Sequence changes in a nanobody directed at a PAS fold-4 domain-containing protein

The target is a PAS fold-4 domain-containing protein, and the sequence shown may be one domain of it. The binder is a nanobody (VHH). Both chains are numbered sequentially from their first residue, so antibody numbering schemes do not apply.

Target sequence: MSTAVWDLRTDQVSWQPEVYRLLGRDPRLGPLSLDQLLRADRPTLRRVVTSALLRGQAESGLVPIEQPGDEPRHLQVTGVPMLDQDGQVTALRMSLRQLA
Starting binder sequence: QVQLVESGGGLVQPGGSLRLSCAASGFTISNKFMYWVRQAPGKGPEWLSHMLGPDGYTKYTDSVKGRFTISRDNAKNTLYLQMNSLKPDDTAVYYCVAFIFNGGLRIYWGQGTQVTVSS

Modelled complex:
Amino acid sequence: MSTAVWDLRTDQVSWQPEVYRLLGRDPRLGPLSLDQLLRADRPTLRRVVTSALLRGQAESGLVPIEQPGDEPRHLQVTGVPMLDQDGQVTALRMSLRQLA
Amino acid sequence: QVQLVESGGGLVQPGGSLRLSCAASGFTISNKFMYWVRQAPGKGPEWLSHMLGPDGYTKYTDSVKGRFTISRDNAKNTLYLQMNSLKPDDTAVYYCVAFIFNGGLRIYWGQGTQVTVSS
């Protein structure tokens, strides 16, 4: 299980190294910002993030991973918003797990 | 003071059209993440459409794609939702929502406007 965190107070984004591989992103580009994520053509990932933020609750979804010559595999994605005492979202934590 | 005020709801027959407005004050919508969300009785909020940032990038949920159109008028600081080919399943309270990033994310909701689609 790999973790990505968007810290909305500091605008820092932290991806564990495996996240780049799982999402097919060149690590030299750095992690996706929340703005980039919401614009990406990744409908399930966008839905999980948007729903988690709007509802203030954990949301999950399955994202297909394309692999050359192999049967497609799925990535289980869970987005968890972190809230302060005033109900403001201060961070989004995303857990990614490749399914066999 | 951030404020979002929806208007334009009402009673309409199936197949009809409505245009919702969301007048914003206390911030400028042209570079914000703006959403239309609806909530039917007994259900959780359903994201419908959004318009993001200065270039106005838009997306729609599948249930409204092709029938609803989000737009904005930056000079009037107003967001719109054109709703065509309305169905009884579209009956809900419709909310304008803004994501504003300032040392954290604040999510502002309007009071909502009722849309009722019935014969």

The structures and binding effects described here are model predictions, not experimental findings.

The site on the target is mostly helical. Leu34, Leu38, Leu53 and Leu54 offer greasy surface, with Thr50 and Ser51 close by. Around them lie charged residues: Asp35, and the arginines Arg39, Arg46, Arg47 and Arg55. A loop carrying Leu8, Arg9 and Thr10 leads into Asp11 at one edge. In the starting model, the binder's Phe33 (CDR1) lies against target Asp35 and Leu38, and Tyr35 (CDR1) against Thr50. The framework residues Val37 and Trp47 both meet Leu54. From CDR2, Leu52 covers Leu38 and Arg39, while Lys59 sits near Arg46. CDR3 supplies Val97, Phe99, Phe101 and Leu105, which spread over Leu8, Leu34, Leu53, Leu54 and Val89. Each step below is compared with the baseline, meaning the best design up to that point.

1. Step 1 introduces Leu105Ala in CDR3. The mutation is predicted to be deleterious, and the baseline is kept. In the baseline, Leu105 nestles among target Leu8, Leu53 and Val89, and its backbone hydrogen-bonds with the backbone of Val89. With Ala105 the model no longer settles on a reliable placement of the binder, so the new contacts cannot be read. The likely reason is lost hydrophobic bulk, since alanine keeps only a small part of leucine's side chain.

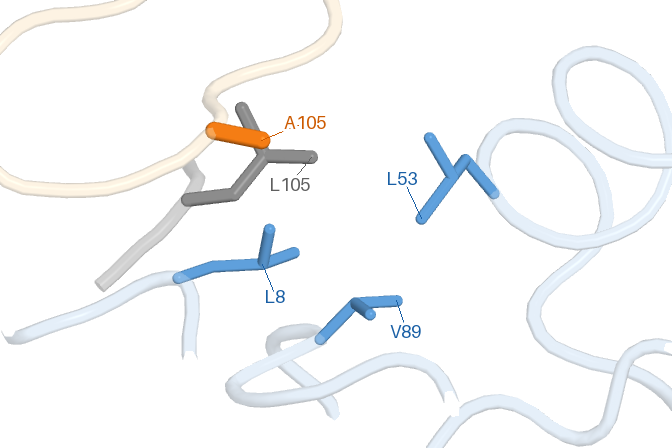
Close-up of Leu105Ala, with the old side chain in gray, the new one in orange and target residues Leu8, Leu53 and Val89 in blue. In every panel, a dashed line is a polar contact in that particular model; a bond that most other predictions lack is treated as absent in the text.

2. Step 2 introduces Phe99Leu, also in CDR3. The variant is a poorer predicted binder, and the baseline stands. Phe99 rests against target Leu53 and Leu54, two neighboring hydrophobic residues. The leucine variant yields no dependable pose to compare. Leucine is still hydrophobic, so greasiness alone does not appear to be enough here; the larger, aromatic side chain probably covers this surface better.

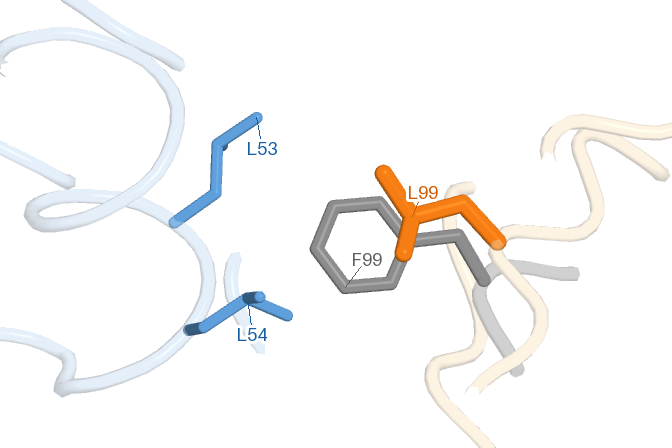
Close-up of Phe99Leu, with target residues Leu53 and Leu54.

3. Step 3 introduces Gly104Asp, next to Leu105 in CDR3. It is predicted to impair binding, and the baseline does not change. Gly104 has no side chain and only grazes target Leu8 and Val89. The model gives no trustworthy arrangement for Asp104, so its contacts remain unknown. One plausible reading is that a larger, charged residue is poorly accommodated beside these two hydrophobic residues.

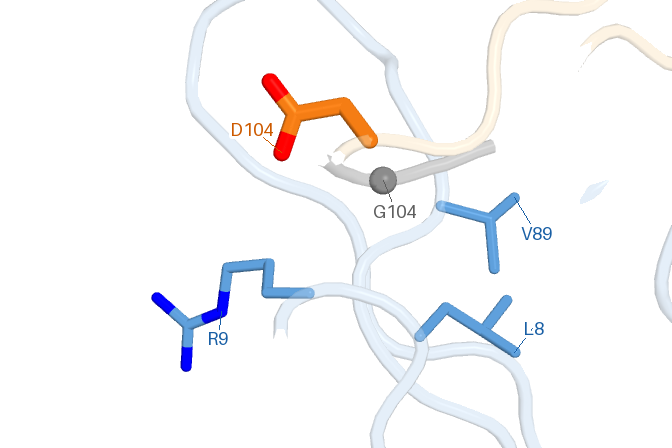
Close-up of Gly104Asp, with the variant laid onto the earlier design's pose and target residues Leu8, Arg9 and Val89 drawn.

4. Step 4 introduces Lys59Gln in CDR2. The variant is expected to be a stronger binder and becomes the new baseline. Lys59 lies close to target Arg46, placing two positive charges near each other. Gln59 touches Pro43 and Arg46 only lightly, but it is neutral, so relief of charge repulsion is the probable benefit. Elsewhere, Phe99 now also reaches Leu38, and the backbone of Leu105 hydrogen-bonds with that of Leu8.

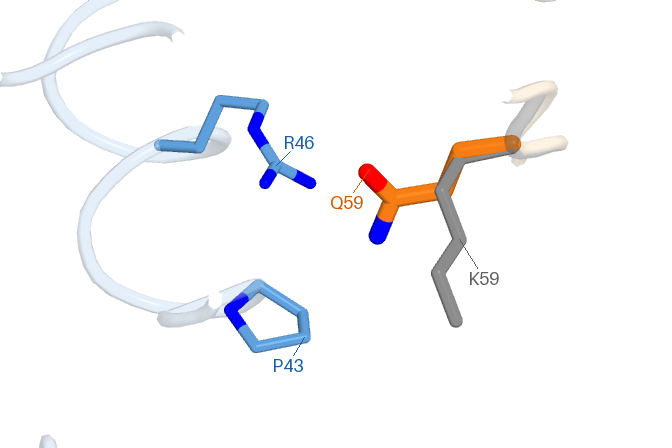
Close-up of Lys59Gln, with the old binder laid onto the new pose and target residues Pro43 and Arg46 drawn.

5. Step 5 introduces Asn31Lys in CDR1. This mutation is predicted to bind worse, so the baseline carries on without it. Asn31 makes only slight contact with target Arg39, and Lys31 holds no lasting contact with the target at all. The added positive charge is probably unwelcome in a region already rich in arginine, whereas asparagine is polar and neutral.

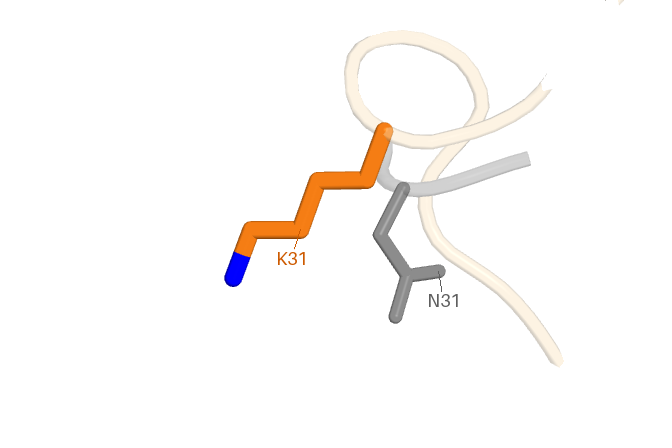
Close-up of Asn31Lys, where no target residue is close enough to be drawn.

6. Step 6 introduces Tyr57Gln in CDR2. It is predicted to be beneficial and is carried forward as the new baseline. Tyr57 lies against target Arg46, while Gln57 makes no stable contact with the target. On contacts alone, this looks like a loss, and no compensating gain appears elsewhere. The contacts therefore do not explain the result. What it does suggest is that the tyrosine's contact with Arg46 is dispensable in this model.

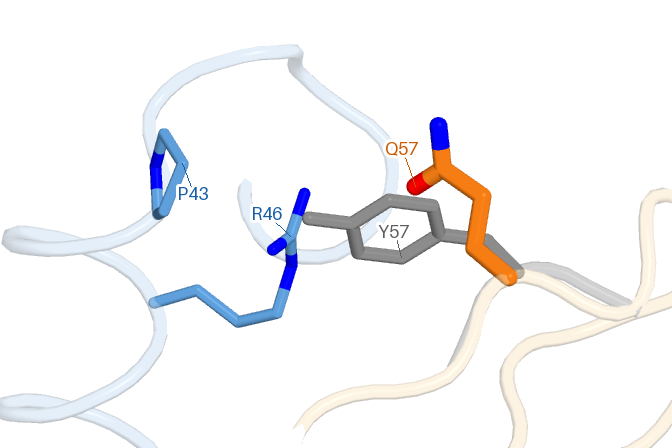
Close-up of Tyr57Gln, with target residues Pro43 and Arg46.

7. Step 7 introduces His50Asp in CDR2. The mutation is predicted to be roughly neutral, and the baseline is retained. His50 only brushes target Arg46, whereas Asp50 forms a salt bridge with it, as opposite charges readily do. At the same time, the backbone hydrogen bond between Leu105 and target Leu8 disappears. The gain and the loss may offset each other, though the model does not separate their contributions.

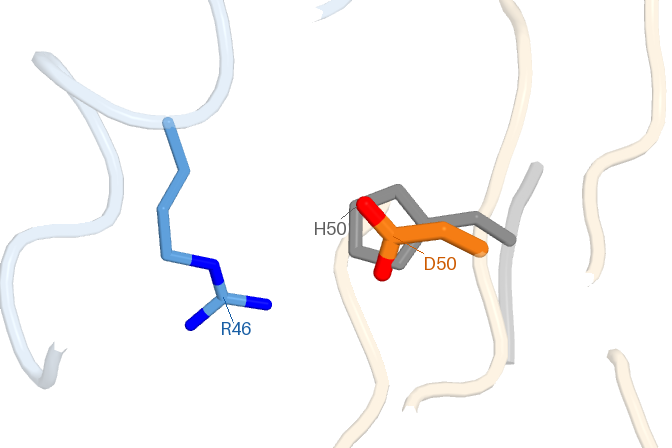
Close-up of His50Asp, with target residue Arg46.

8. Step 8 introduces Phe101Arg in CDR3. The variant is expected to be a weaker binder, and the baseline remains in place. Phe101 sits against target Leu34, Asp35 and Leu38. Arg101 instead forms salt bridges with Asp11 and Asp35. The backbone of Asn102 gains a hydrogen bond to Gln88, and that of Leu105 pairs with Val89 rather than Leu8, while the backbone hydrogen bond from Pro45 to Arg55 is lost. The new charge pairs apparently do not make up for the aromatic side chain's hydrophobic cover.

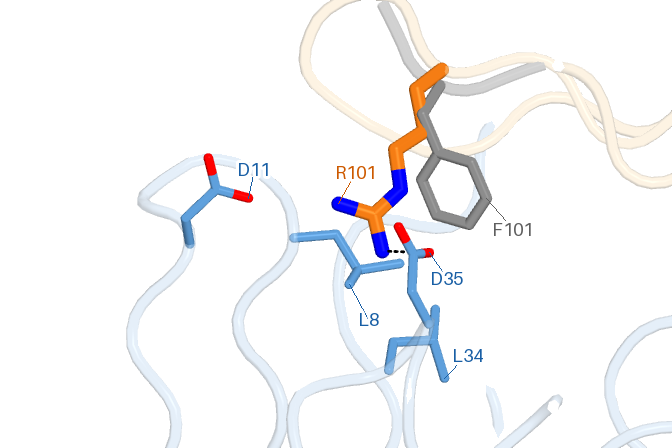
Close-up of Phe101Arg, with the old binder laid onto the new pose and target residues Leu8, Asp11, Leu34 and Asp35 drawn.

9. Step 9 introduces Phe33Lys in CDR1. It is predicted to bind much worse, leaving the baseline as it was. Phe33 contacts target Leu38 and the side chain of Arg39. For Lys33, the model finds no placement it can support with confidence. The substitution removes an aromatic, hydrophobic group and puts a positive charge near an arginine, and either change could plausibly contribute to the drop.

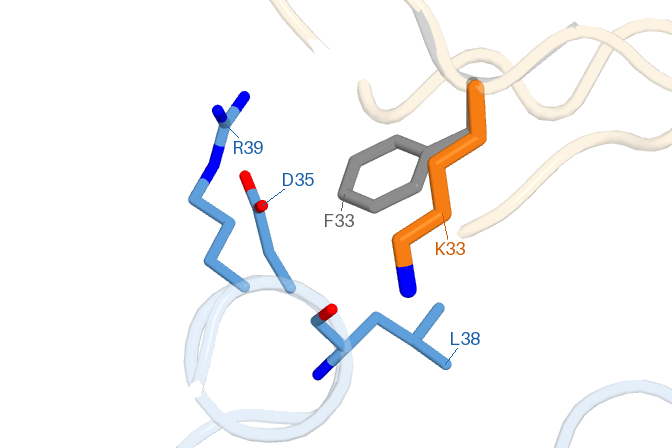
Close-up of Phe33Lys, with the variant laid onto the earlier design's pose and target residues Asp35, Leu38 and Arg39 drawn.

10. Step 10 introduces Phe101Leu, at the CDR3 position changed to arginine in step 8. The mutation is predicted to be strongly deleterious, and the baseline is unchanged. Phe101 spans target Leu34, Asp35 and Leu38, but Leu101 keeps only the contact with Asp35. The backbone hydrogen bond from Pro45 to Arg55 also goes. Leucine is hydrophobic but smaller and not aromatic, which probably leaves the two target leucines less well covered.

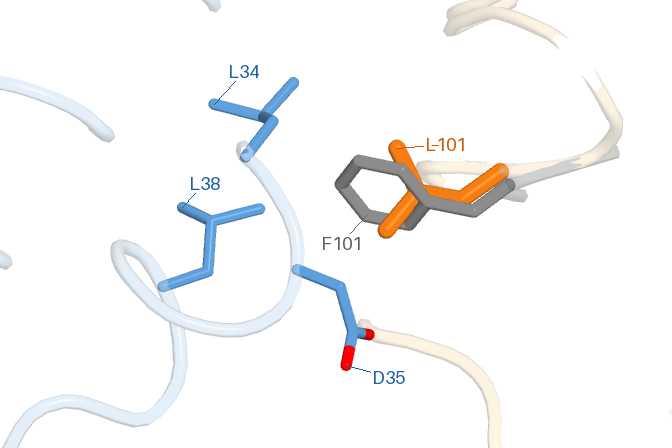
Close-up of Phe101Leu, with target residues Leu34, Asp35 and Leu38.

11. Step 11 tests Leu105Ala again, now on the current baseline. The variant is a far poorer predicted binder, so Leu105 stays. This time the model does place the binder, and Ala105 keeps both the contact with target Leu8 and the backbone hydrogen bond to it. The hydrogen bond from Pro45 to Arg55 is absent. Because the local contacts survive in kind, the smaller hydrophobic surface of alanine is the likeliest local cause.

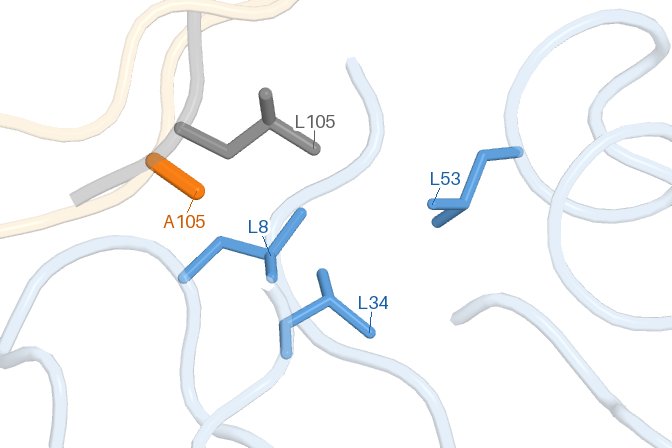
Close-up of Leu105Ala on the current baseline, with target residues Leu8, Leu34 and Leu53.

12. Step 12 introduces Gly104Arg in CDR3. It is predicted to impair binding, and the baseline holds. Gly104 lightly touches target Leu8, Arg9 and Asp11. The Arg104 side chain lies against Arg9 and hydrogen-bonds to its backbone, yet nearby Ile107 loses its contact with Leu53. As with aspartate in step 3, a bulky charged side chain replaces a residue that has none, and size may be the shared difficulty.

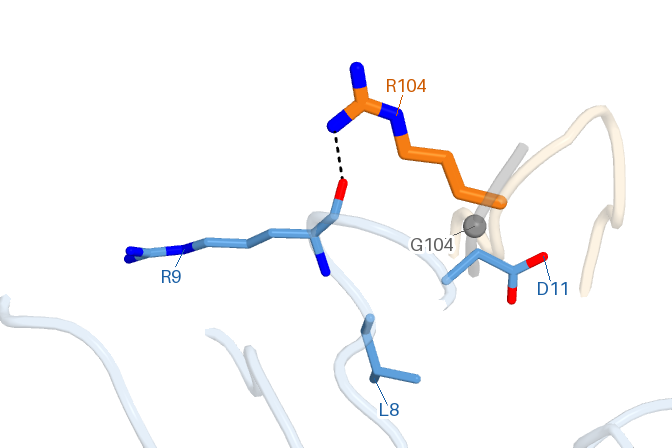
Close-up of Gly104Arg, with target residues Leu8, Arg9 and Asp11.

13. Step 13 introduces Leu105Ser. This mutation is predicted to bind worse, and the baseline is kept. Ser105 retains the contact and backbone hydrogen bond with target Leu8, and adds hydrogen bonds to Asp11 from both its backbone and its side chain. Asn31 gains a backbone hydrogen bond to Arg39, while Pro45 loses its own to Arg55. Even with more polar contacts the prediction falls, which suggests that the hydrophobic bulk of leucine matters more here.

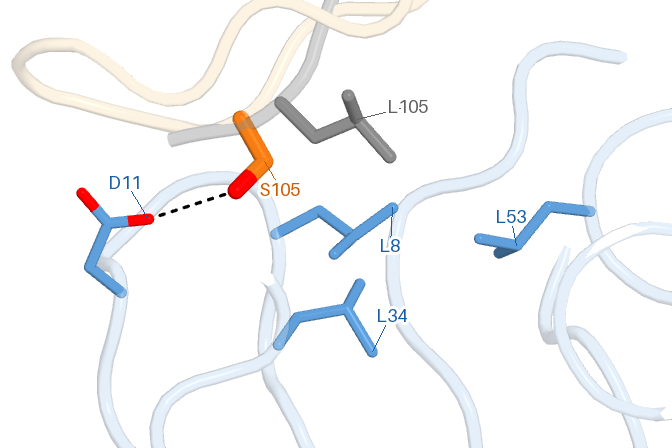
Close-up of Leu105Ser, with target residues Leu8, Asp11, Leu34 and Leu53.

14. Step 14 introduces Leu105Pro. The variant is expected to be a much weaker binder, and the baseline does not move. Leu105 contributes both its side chain, against target Leu8, and a backbone hydrogen bond to the same residue. The model reaches no reliable pose with Pro105. Proline has a smaller side chain than leucine and lacks the backbone hydrogen that other residues can donate, so either part of this contact could suffer.

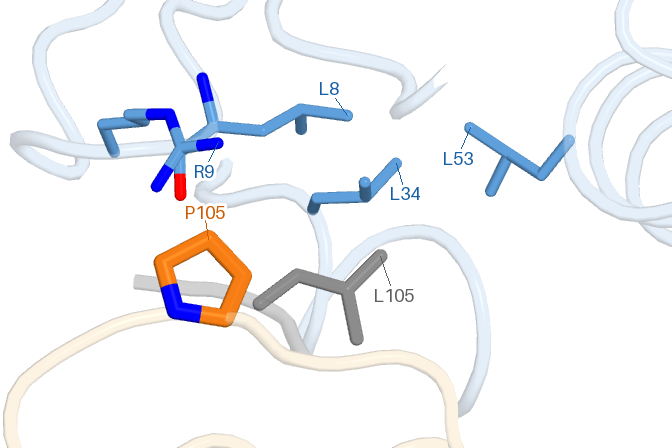
Close-up of Leu105Pro, with the variant laid onto the earlier design's pose and target residues Leu8, Arg9, Leu34 and Leu53 drawn.

15. Step 15 introduces Tyr35Thr in CDR1. It is predicted to improve binding by a large margin and becomes the new baseline. Tyr35 lies against target Thr50, whereas Thr35 makes only faint contact with Leu54. Around it, Phe33 leaves Arg39 and now meets Arg46 and Thr50, Asn31 gains a backbone hydrogen bond to Arg39, and Val97 loses Leu54. A plausible inference is that the smaller threonine makes room for Phe33 to take over the surface at Thr50.

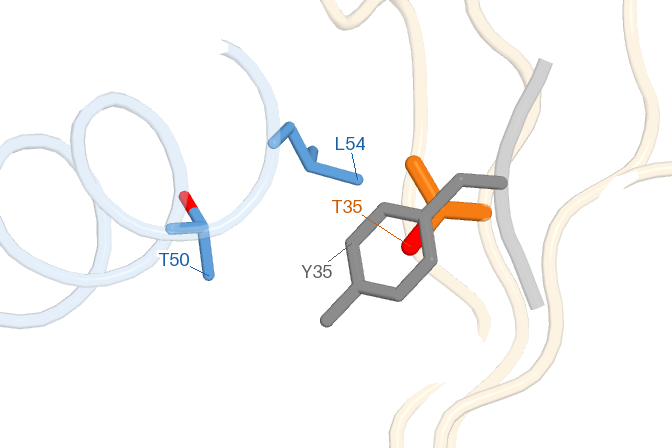
Close-up of Tyr35Thr, with target residues Thr50 and Leu54.

16. Step 16 introduces Leu52Glu in CDR2. The mutation is predicted to be severely deleterious, and the baseline stays. Leu52 covers part of target Arg46 and makes a backbone hydrogen bond to Arg39. Glu52 forms a salt bridge with Arg39, but Trp47 loses its contact with Arg47 and its hydrogen bond to Ser51, and His50 loses its hydrogen bond to Thr50. One new charge pair seems a poor exchange for these losses.

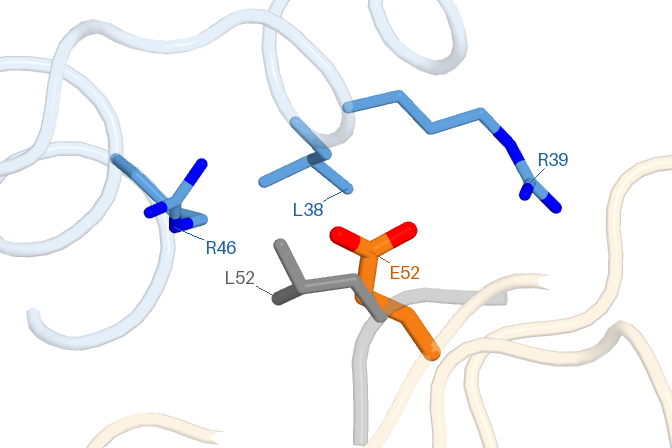
Close-up of Leu52Glu, with target residues Leu38, Arg39 and Arg46.

17. Step 17 introduces Gln59Lys, restoring the starting residue in CDR2. The variant is predicted to bind far worse, so Gln59 remains in the baseline. Gln59 lies against target Pro43 and Arg46, and its side chain hydrogen-bonds to Arg46 and to the backbone of Pro43. Lys59 turns to a salt bridge with Asp41. Also lost are Val37's contact with Leu54 and the hydrogen bonds from Trp47 to Ser51 and from His50 to Thr50. Repulsion between lysine and Arg46 is again a likely factor.

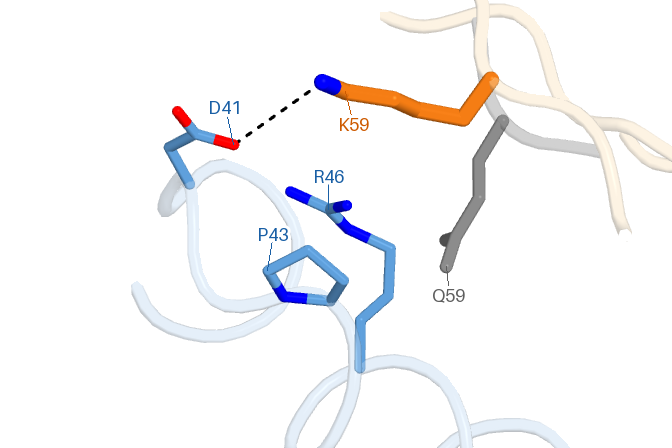
Close-up of Gln59Lys, with target residues Asp41, Pro43 and Arg46.

18. Step 18 introduces Arg106Ile in CDR3. It is predicted to make almost no difference, and the baseline is left as it is. Neither Arg106 nor Ile106 keeps a stable contact with the target. That fits the flat result: exchanging a charged side chain for a hydrophobic one has little to act on where the target is not engaged.

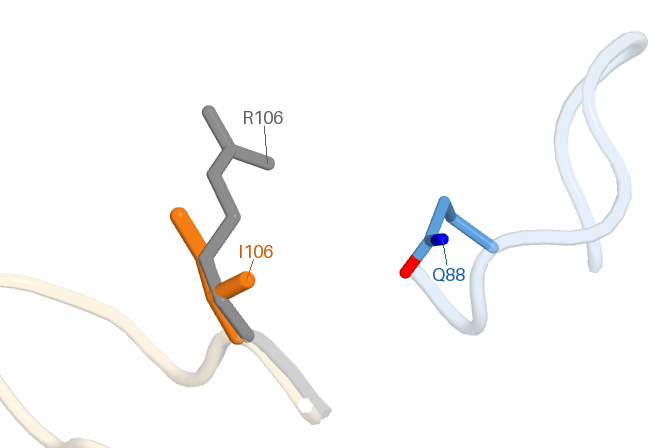
Close-up of Arg106Ile, with target residue Gln88.

19. Step 19 repeats Phe101Leu on the current baseline. The mutation is again expected to weaken binding greatly, and the baseline keeps Phe101. The phenylalanine still covers target Leu34, Asp35 and Leu38, while Leu101 retains only Asp35. The pattern matches step 10 despite the changed CDR1, which supports the inference that a large aromatic side chain is needed to cover the two leucines.

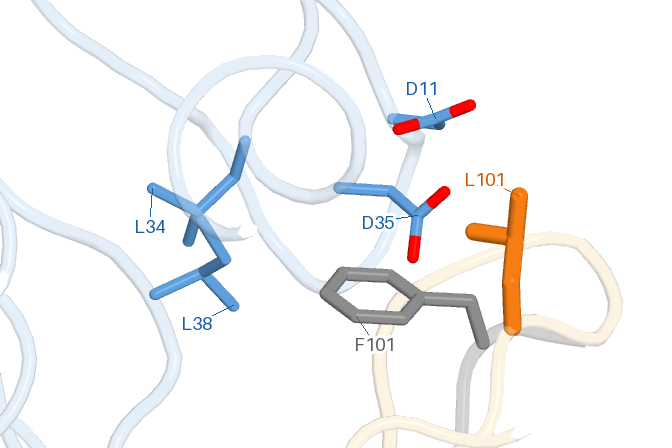
Close-up of Phe101Leu on the current baseline, with target residues Asp11, Leu34, Asp35 and Leu38.

The overall best design is the baseline set at step 15. It differs from the starting binder by Lys59Gln, Tyr57Gln and Tyr35Thr, and is predicted to bind far better than that binder, with a confidently modelled interface.

Final binder sequence: QVQLVESGGGLVQPGGSLRLSCAASGFTISNKFMTWVRQAPGKGPEWLSHMLGPDGQTQYTDSVKGRFTISRDNAKNTLYLQMNSLKPDDTAVYYCVAFIFNGGLRIYWGQGTQVTVSS

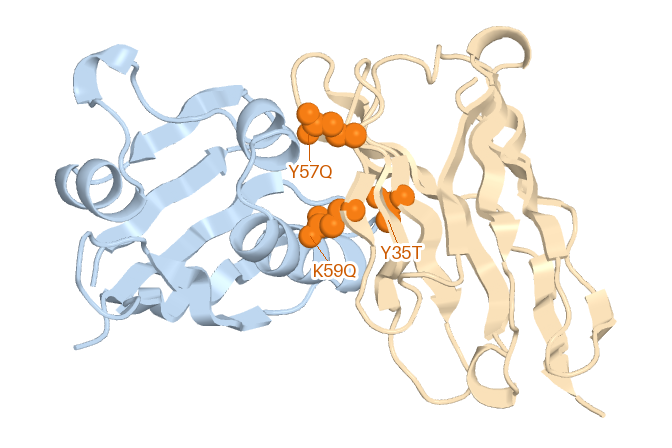
The whole final complex, with the target in pale blue, the binder in pale orange and the side chains that differ from the start as orange spheres.

What this target wants from a binder, as far as the predictions show, is hydrophobic cover over its leucines, with neutral polar groups near its arginines. In CDR3, they favor phenylalanine at position 101, over target Leu34 and Leu38: both leucine and arginine are predicted to be worse. Phenylalanine is also favored at 99, against Leu38, Leu53 and Leu54, though only leucine has been tried there. Position 105 calls for leucine beside target Leu8, since alanine, serine and proline all fall short. At 104, glycine is preferred to either charged residue tested.

In CDR1, Phe33 spans Leu38, Arg46 and Thr50, and lysine is a poor substitute. A small threonine at 35 is strongly favored over tyrosine, perhaps because it gives Phe33 space. Asparagine is preferred to lysine at 31. In CDR2, leucine at 52 is much preferred to glutamate, and glutamine at 59 suits Pro43 and Arg46 better than lysine, a preference seen in both directions. Glutamine is also favored at 57, for reasons the contacts leave open.

The predictions advise against adding lysine near the target's arginines, and against trimming the large hydrophobic side chains of CDR3. They also caution against trusting a new salt bridge by itself: those formed by Arg101, Glu52 and Lys59 accompany weaker predicted binding, and the one formed by Asp50 brings no clear change. Position 106, which does not engage the target, appears tolerant of the one substitution tried.